User: The target is a thioredoxin-like protein from Flavobacteriaceae.

Target sequence: MSKFGELIDLKIPVLLDFYADWNEQSNTMHAVLRDVAAALGDKGKVIKIDVDKNKELAQALRVKGLPTLMIYKKGEMVWRQSGEQDANTLIGILKEYV

Starting minibinder: SGEYEDVNDDPEFKALLIYVILEALSDLLDKKGFEEEDKERIRRILARFASRIIRLLRSGKLKLPLSEIMKILFKLYRRLVREVERRYGLQ

Folding the sequences together gives this model.
């Protein structure tokens, strides 16, 4: 199942944020994620994914509630949560994978 | 950078997201009632196609947005699944 992971040469953790412009809860995460990105610097990355522009990806990952947050390291999903999360908690989790 | 980044132009982040969708598609494929040989063939085709996309992204020869790459991958997956379903449904 994980044989595709060998295609990736990325060694830092990546936080994925699934959002939609029409979803108020997911829009509150933009400021939180800006703080997370600032705290990590080049030791981690934050990627926002608009579910309306990426419906196939959201469906394949079974994204149902928004926001949905996922952390990947070396091609593996190491953490996932549906719902809001604060910056300090996210920074703490991401730093464990730096 | 300590700033929130748009990663559409970074080929390594695109490669990560391509990997993510391939793993998700493989999981969906496992839920089909196909023989292992058919599932393995689909996986190989997807992997070869994704590998080519990643090489083109890394060399700078491909400049597609990630959303378009994901649409292409999902469209390819659906075509391959339907081809196998047709063989099963015609018998």
């Amino acid at each position: 199942m994980s044989k595709f992971g060998e295609l990736i040469d990325l060694k830092i953790p990546v936080l994925l944020d699934f959002y939609a412009d029409w979803n108020e809860q997911s829009n509150t995460m933009h400021a939180v994620l800006r703080d997370v990105a600032a705290a990590l610097g080049d030791k981690g990355k934050v990627i926002k994914i608009d579910v309306d522009k990426n419906k196939e990806l959201a469906q394949a990952l079974r994204v149902k509630g928004l926001p949905t947050l996922m952390i990947y390291k070396k091609g593996e999903m190491v953490w996932r949560q549906s719902g809001e999360q604060d910056a300090n908690t996210l920074i703490g989790i991401l730093k464990e994978y730096v | 950078s300590g700033e929130y980044e748009d990663v559409n132009d970074d080929p390594e982040f695109k490669a990560l997201l391509i990997y993510v969708i391939l793993e998700a598609l493989s999981d969906l494929l496992d839920k089909k009632g196909f023989e292992e040989e058919d599932k393995e063939r689909i996986r190989r085709i997807l992997a070869r196609f994704a590998s080519r996309i990643i090489r083109l992204l890394r060399s700078g020869k491909l400049k597609l947005p990630l959303s378009e790459i994901m649409k292409i991958l999902f469209k390819l997956y659906r075509r391959l699944v339907r081809e196998v379903e047709r063989r099963y449904g015609l018998q």

Advisor: However plausible they seem, the structures and binding effects described here are all predictions, not measurements.

User: The first candidate combines Ser1Arg and Lys71Tyr. Binder Ser1 only grazes target Ala37, Gly41 and Asp42, and Lys71 in helix 3 brushes target Glu56. What happens?

Advisor: The pair is predicted to bind worse, so the starting design stays. The binder can no longer be placed reliably on the target, and the light original contacts reveal neither why nor which change is responsible.

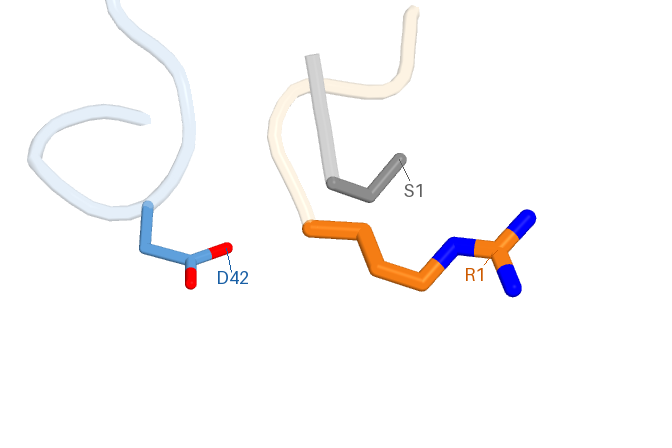
Ser1Arg is shown with target Asp42, with the old side chain in gray, the new one in orange and the target in blue. Only one of the repeated predictions is pictured each time, with dashes for its possible hydrogen bonds; the text goes by what most predictions agree on, which may be fewer bonds.

User: What about Leu17Trp? This leucine in the binder's first helix rests against target Leu16.

Advisor: Predicted binding is reduced, and no dependable pose emerges. Tryptophan is also hydrophobic, but its double ring is probably too bulky for the space between the helix and the target.

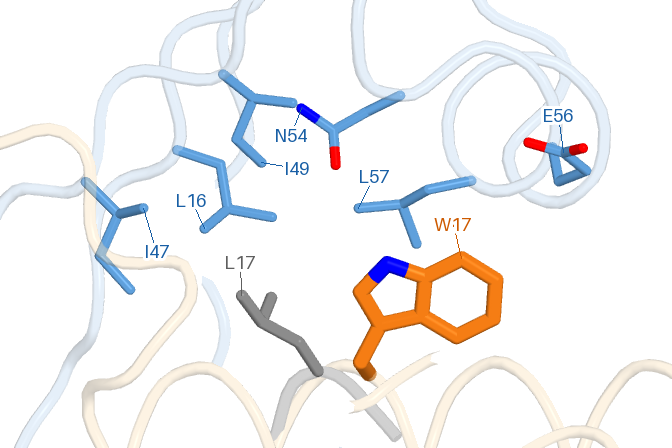
Leu17Trp is shown among target Leu16, Ile47, Ile49 and Leu57.

User: In helix 3, binder Phe74 lies against target Glu56. How does Phe74Leu fare?

Advisor: It is expected to hurt, and the binder's position becomes uncertain. A flat ring can cover the carbon portion of a glutamate side chain, which the smaller leucine may do less well.

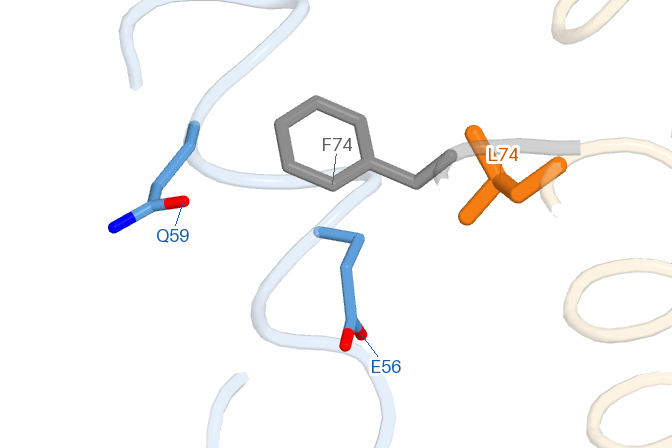
Phe74Leu appears beside target Glu56 and Gln59.

User: And Leu22Lys, in helix 1, where the leucine packs against target Phe4?

Advisor: Predicted affinity decreases, with no trustworthy arrangement of the complex. The likely cost is putting a charge, which prefers water, where a nonpolar side chain covers an aromatic ring.

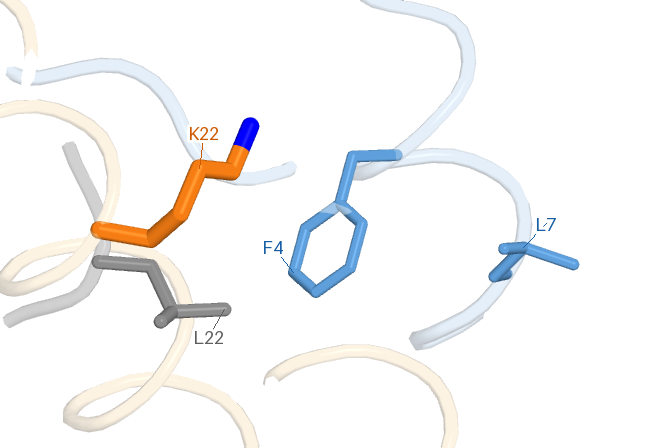
Leu22Lys is drawn with target Phe4 and Leu7.

User: Binder Arg78, in helix 3, makes no lasting contact with the target. Does Arg78Lys matter?

Advisor: Predicted binding is essentially unchanged. Lysine keeps the positive charge and likewise finds no steady partner. The change is not carried forward.

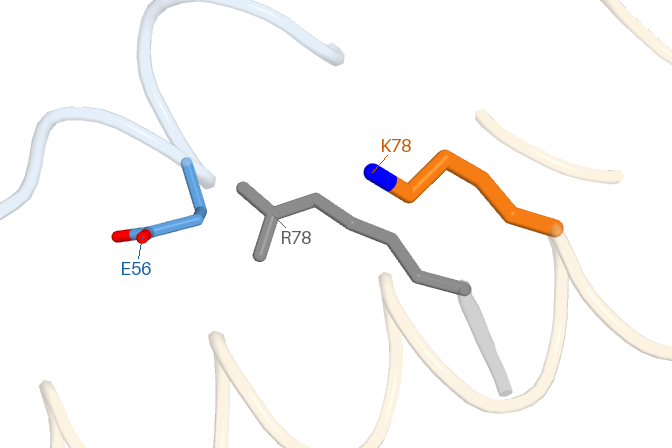
Arg78Lys is shown with target Glu56.

User: Arg58 in binder helix 2 hydrogen-bonds to the backbone of target Leu7. What does Arg58Asn do?

Advisor: The candidate is predicted to bind about as well, and arginine stays. The shorter asparagine loses the bond and has no regular contact, suggesting that this bond contributes little, perhaps because water can replace it.

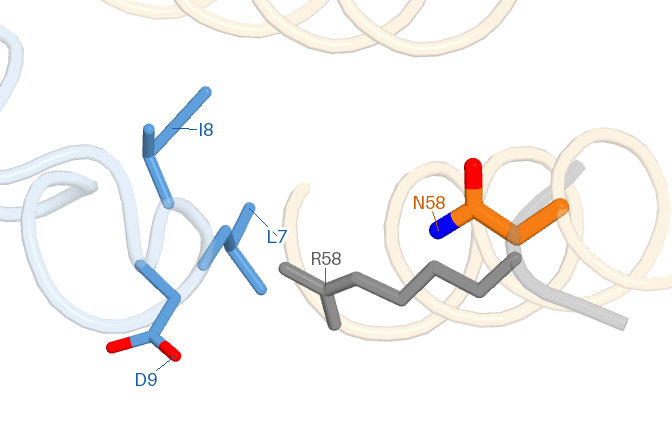
Arg58Asn appears with target Leu7, Ile8 and Asp9.

User: Suppose Leu17Ala comes with Tyr19Phe. Binder Leu17 touches target Leu16, while Tyr19, also in helix 1, contacts target Phe4, Gly5, Ile8 and Gly75 and hydrogen-bonds to the Gly75 backbone.

Advisor: Predicted affinity holds roughly level, so the start remains the best design so far. The alanine just grazes target Leu57, and the phenylalanine keeps the ring's packing without the hydrogen bond. Among other shifts, binder Asp10 gains a salt bridge to target Lys45, so gains may offset losses. In this pairing at least, position 17 tolerates a smaller side chain.

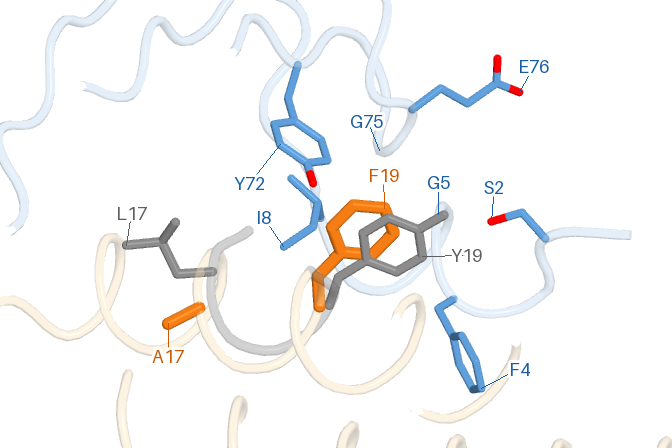
Tyr19Phe and Leu17Ala are shown with target residues including Phe4, Gly5, Ile8 and Gly75.

User: What about Lys71Leu alone, at the helix 3 lysine that brushes target Glu56?

Advisor: It is predicted to bind worse and yields no reliable pose. Both leucine and the earlier tyrosine remove a positive charge near that glutamate, so a loose electrostatic attraction may matter here.

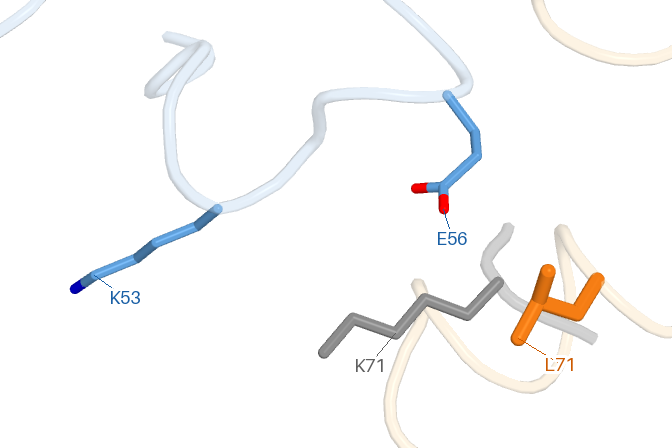
Lys71Leu is drawn beside target Lys53 and Glu56.

User: Next are Glu12Tyr and Glu23Leu together, in helix 1. Binder Glu12 skims target Asp9 and Leu10, and binder Glu23 sits against target Ser2 and Phe4.

Advisor: Together they are expected to hurt, leaving the binding arrangement unresolved. Leucine may suit the exposed polar groups near the target's N-terminus poorly, but its effect cannot be separated from the tyrosine's.

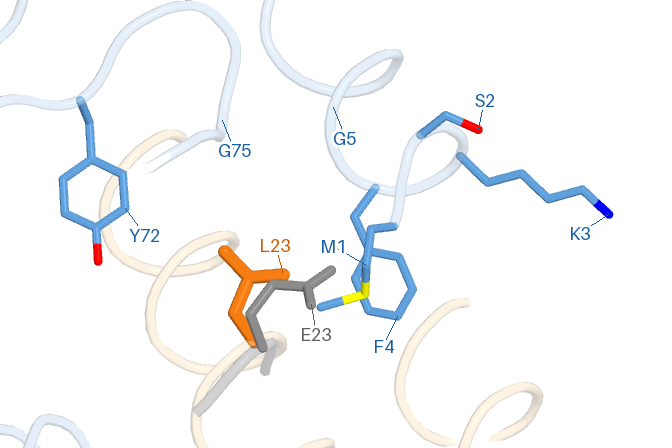
Glu23Leu is shown with target residues including Ser2, Lys3 and Phe4.

User: Binder Leu16, in helix 1, nestles against target Ile8, Leu10 and Val14. What comes of Leu16Ile?

Advisor: Predicted binding is greatly improved, making this the best design so far. Isoleucine keeps target Leu10 and Val14 and trades Ile8 for Lys45 and Ile47. Binder Glu5 gains a backbone hydrogen bond to Val46 in a target strand, and binder Asp6 and Leu17 reach target Lys48 and Leu57, respectively. A few contacts disappear, including the hydrogen bond from binder Tyr19. Isoleucine is the same size as leucine but branches closer to the backbone, a shape that may seat both the helix and the preceding loop better against that strand.

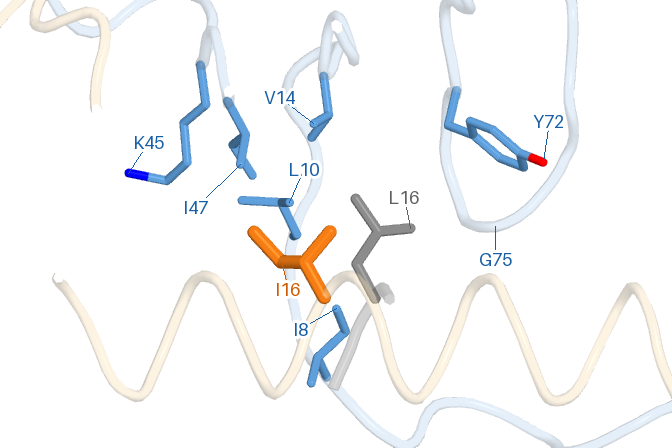
Leu16Ile appears among target Ile8, Leu10, Val14, Lys45 and Ile47.

User: With that carried forward, how does Leu22Val do, at the helix 1 leucine touching target Phe4?

Advisor: The modelled interface deteriorates. Valine still meets target Phe4, now joined by binder Ala50 and Ile54, but contacts with target Ile49, Leu61 and Glu56 are lost elsewhere. The binder may tilt to make up for the shorter side chain. Leucine stays.

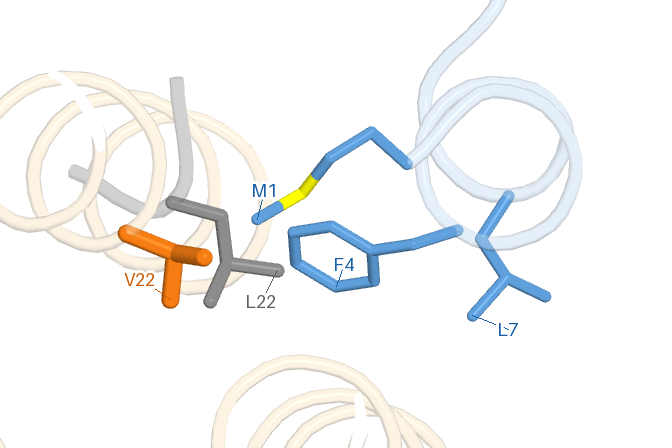
Leu22Val is drawn with target Met1, Phe4 and Leu7.

User: And Tyr19Val with Ser51Arg? Binder Tyr19 now contacts target Phe4, Leu7, Ile8 and Gly75, while Ser51 in helix 2 only just reaches target Leu7.

Advisor: This candidate is predicted to bind better, and both changes are kept. Valine holds on to target Phe4, Leu7 and Ile8 while giving up Gly75, and arginine lies against Leu7. Binder Ile21 loses target Leu61. A compact side chain may be enough for this nonpolar patch, with arginine's long carbon chain adding cover, but neither change can be credited alone.

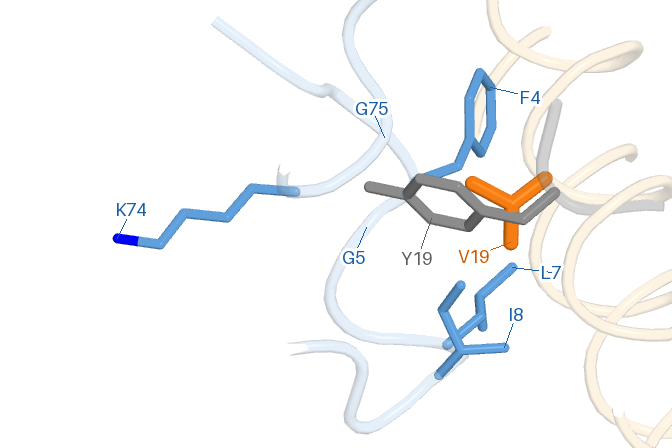
Tyr19Val is shown with target Phe4, Leu7, Ile8 and Gly75.

User: Binder Asp30, in helix 1, lightly touches target Lys3. What does Asp30Trp bring?

Advisor: Predicted affinity is about the same, so the change is left out. Tryptophan finds no stable contact, and binder Glu23 and Arg43 lose touch with target Lys3. A large ring presumably adds little without a surface to cover.

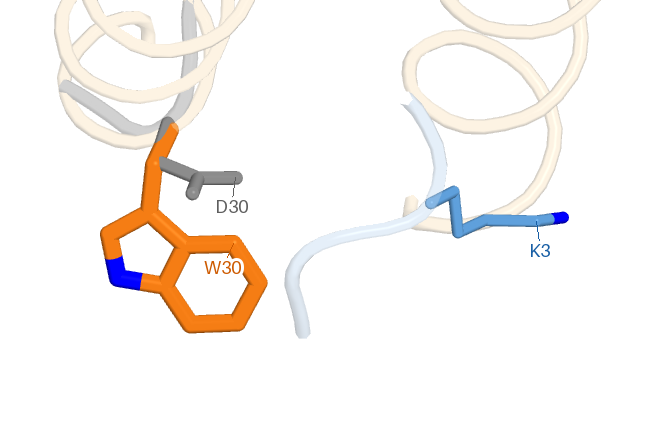
Asp30Trp appears with target Lys3.

User: And Asp30Asn, at that same aspartate near target Lys3?

Advisor: It is expected to make little difference, and aspartate stays. Asparagine has no consistent partner, and binder Glu23 again loses target Lys3. The two variants suggest that this negative charge is dispensable.

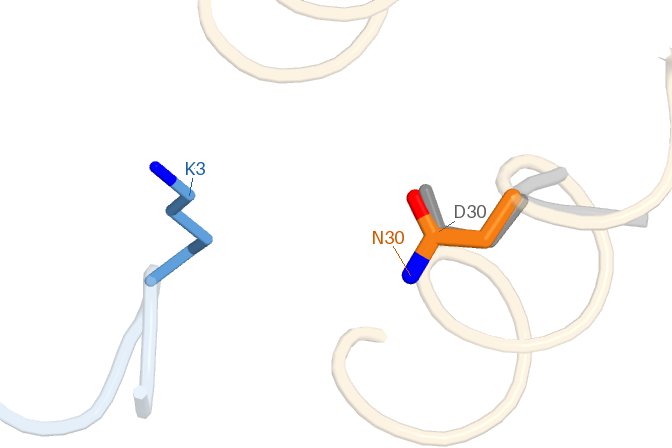
Asp30Asn is drawn with target Lys3.

User: Tyr4, in the binder's opening loop, hydrogen-bonds to target Asp17 and His30 and packs against His30, Leu33, Arg34, Val46 and Lys48. How about Tyr4Leu?

Advisor: Predicted binding is reduced. Leucine keeps those packing partners but cannot make the hydrogen bonds, and binder Asp6 loses target Lys48. The site seems to favor tyrosine's combination of a ring and a polar tip.

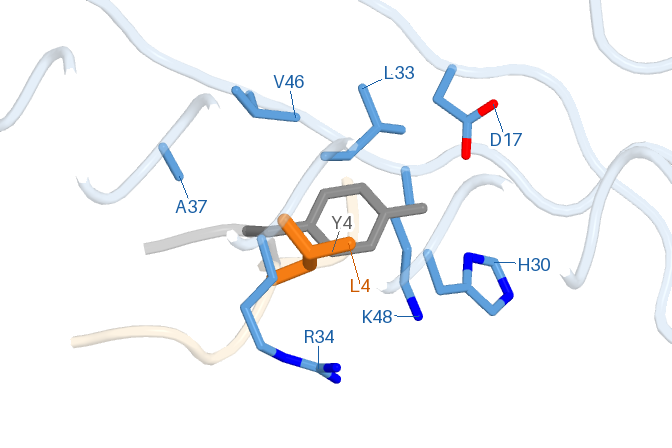
Tyr4Leu is shown among target Asp17, His30, Leu33, Arg34, Val46 and Lys48.

User: In the same loop, binder Gly2 now forms a backbone-to-backbone hydrogen bond with target Gly41. What happens with Gly2Phe?

Advisor: Predicted affinity decreases, so glycine stays. The bond disappears and phenylalanine merely grazes target Val46. Binder Val7 loses target Ile49, though binder Ile16 gains contact with target Ile47. Glycine probably permits a close approach or backbone bend that a bulky residue hinders.

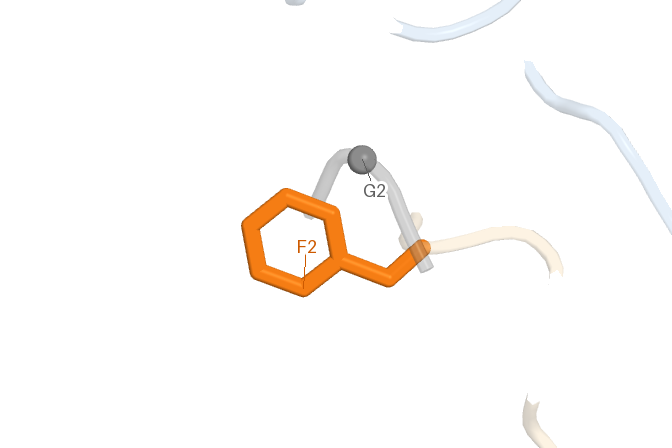
Gly2Phe is shown with the old binder laid onto the new pose and no target residue near enough to draw.

User: Binder Arg43, in helix 2, touches target Lys3 and Phe4, with its positive charge close to the lysine's. What about Arg43Trp?

Advisor: Predicted binding hardly moves, and arginine is retained. Tryptophan keeps target Phe4 and removes the pairing of like charges, but binder Ser26 and Met70 lose target Phe4 and Leu57, respectively. These effects may cancel.

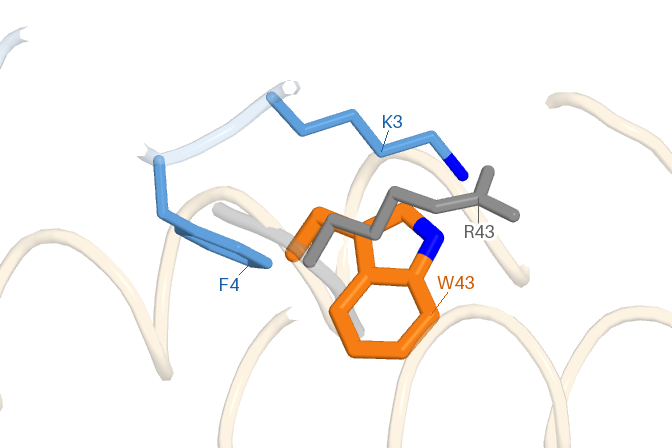
Arg43Trp appears beside target Lys3 and Phe4.

User: Binder Phe13, in helix 1, leans on target Lys45 and Ile47. How does Phe13Asn fare?

Advisor: The modelled interface improves, and the change is kept. Asparagine still touches target Ile47 and hydrogen-bonds to Lys45. That lysine also gains a salt bridge with binder Glu5, while binder Asp6 loses target Lys48. A small polar neighbor probably suits the lysine's charged tip better than a ring does.

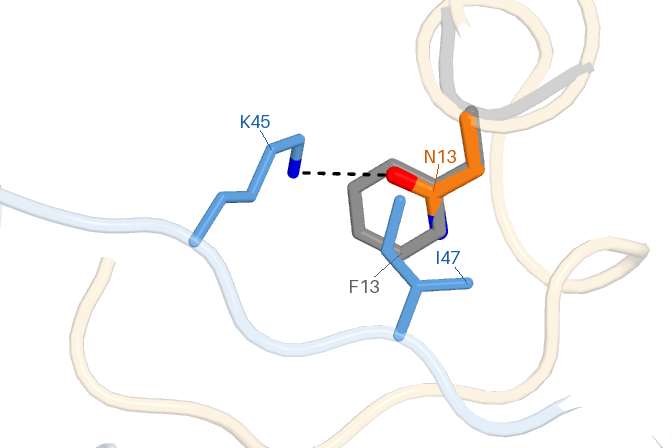
Phe13Asn is drawn with target Lys45 and Ile47.

User: Which design is best overall?

Advisor: The one carrying Phe13Asn, Leu16Ile, Tyr19Val and Ser51Arg. It is predicted to bind far better than the start, and its interface is modelled with confidence.

Its sequence: SGEYEDVNDDPENKAILIVVILEALSDLLDKKGFEEEDKERIRRILARFARRIIRLLRSGKLKLPLSEIMKILFKLYRRLVREVERRYGLQ

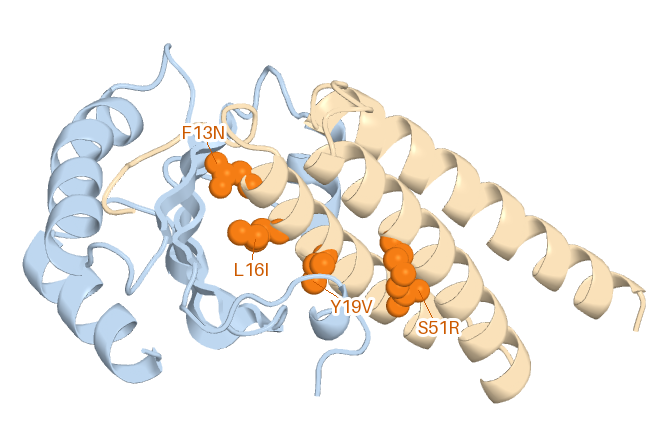
The whole final complex is shown with the target in pale blue, the binder in pale orange and the side chains that differ from the start as orange spheres.

User: So what does this target want from a binder?

Advisor: The predictions favor a closely fitted nonpolar face on helix 1. Isoleucine at binder position 16, against target Leu10 and Val14, gives the largest predicted gain. Binder Leu17 and Val20 cover target Leu16, while binder Val19 and Leu22 meet target Phe4. Val19 is favored jointly with Arg51, which lies on target Leu7. In helix 3, binder Lys71 and Phe74 are preferred beside target Glu56.

Along the target strand from Lys45 to Ile49, the models favor backbone pairing through binder Glu5 and Val7, with binder Glu5 and Asn13 as polar partners for target Lys45. The binder's opening loop also does best with glycine at 2 and a hydrogen-bonding tyrosine at 4.

The predictions argue against bulky rings at binder positions 2 and 17, lysine or the shorter valine at 22, and leucine at 4, 71 or 74. The changes tried at 30, 43, 58 and 78 leave predicted binding about where it is.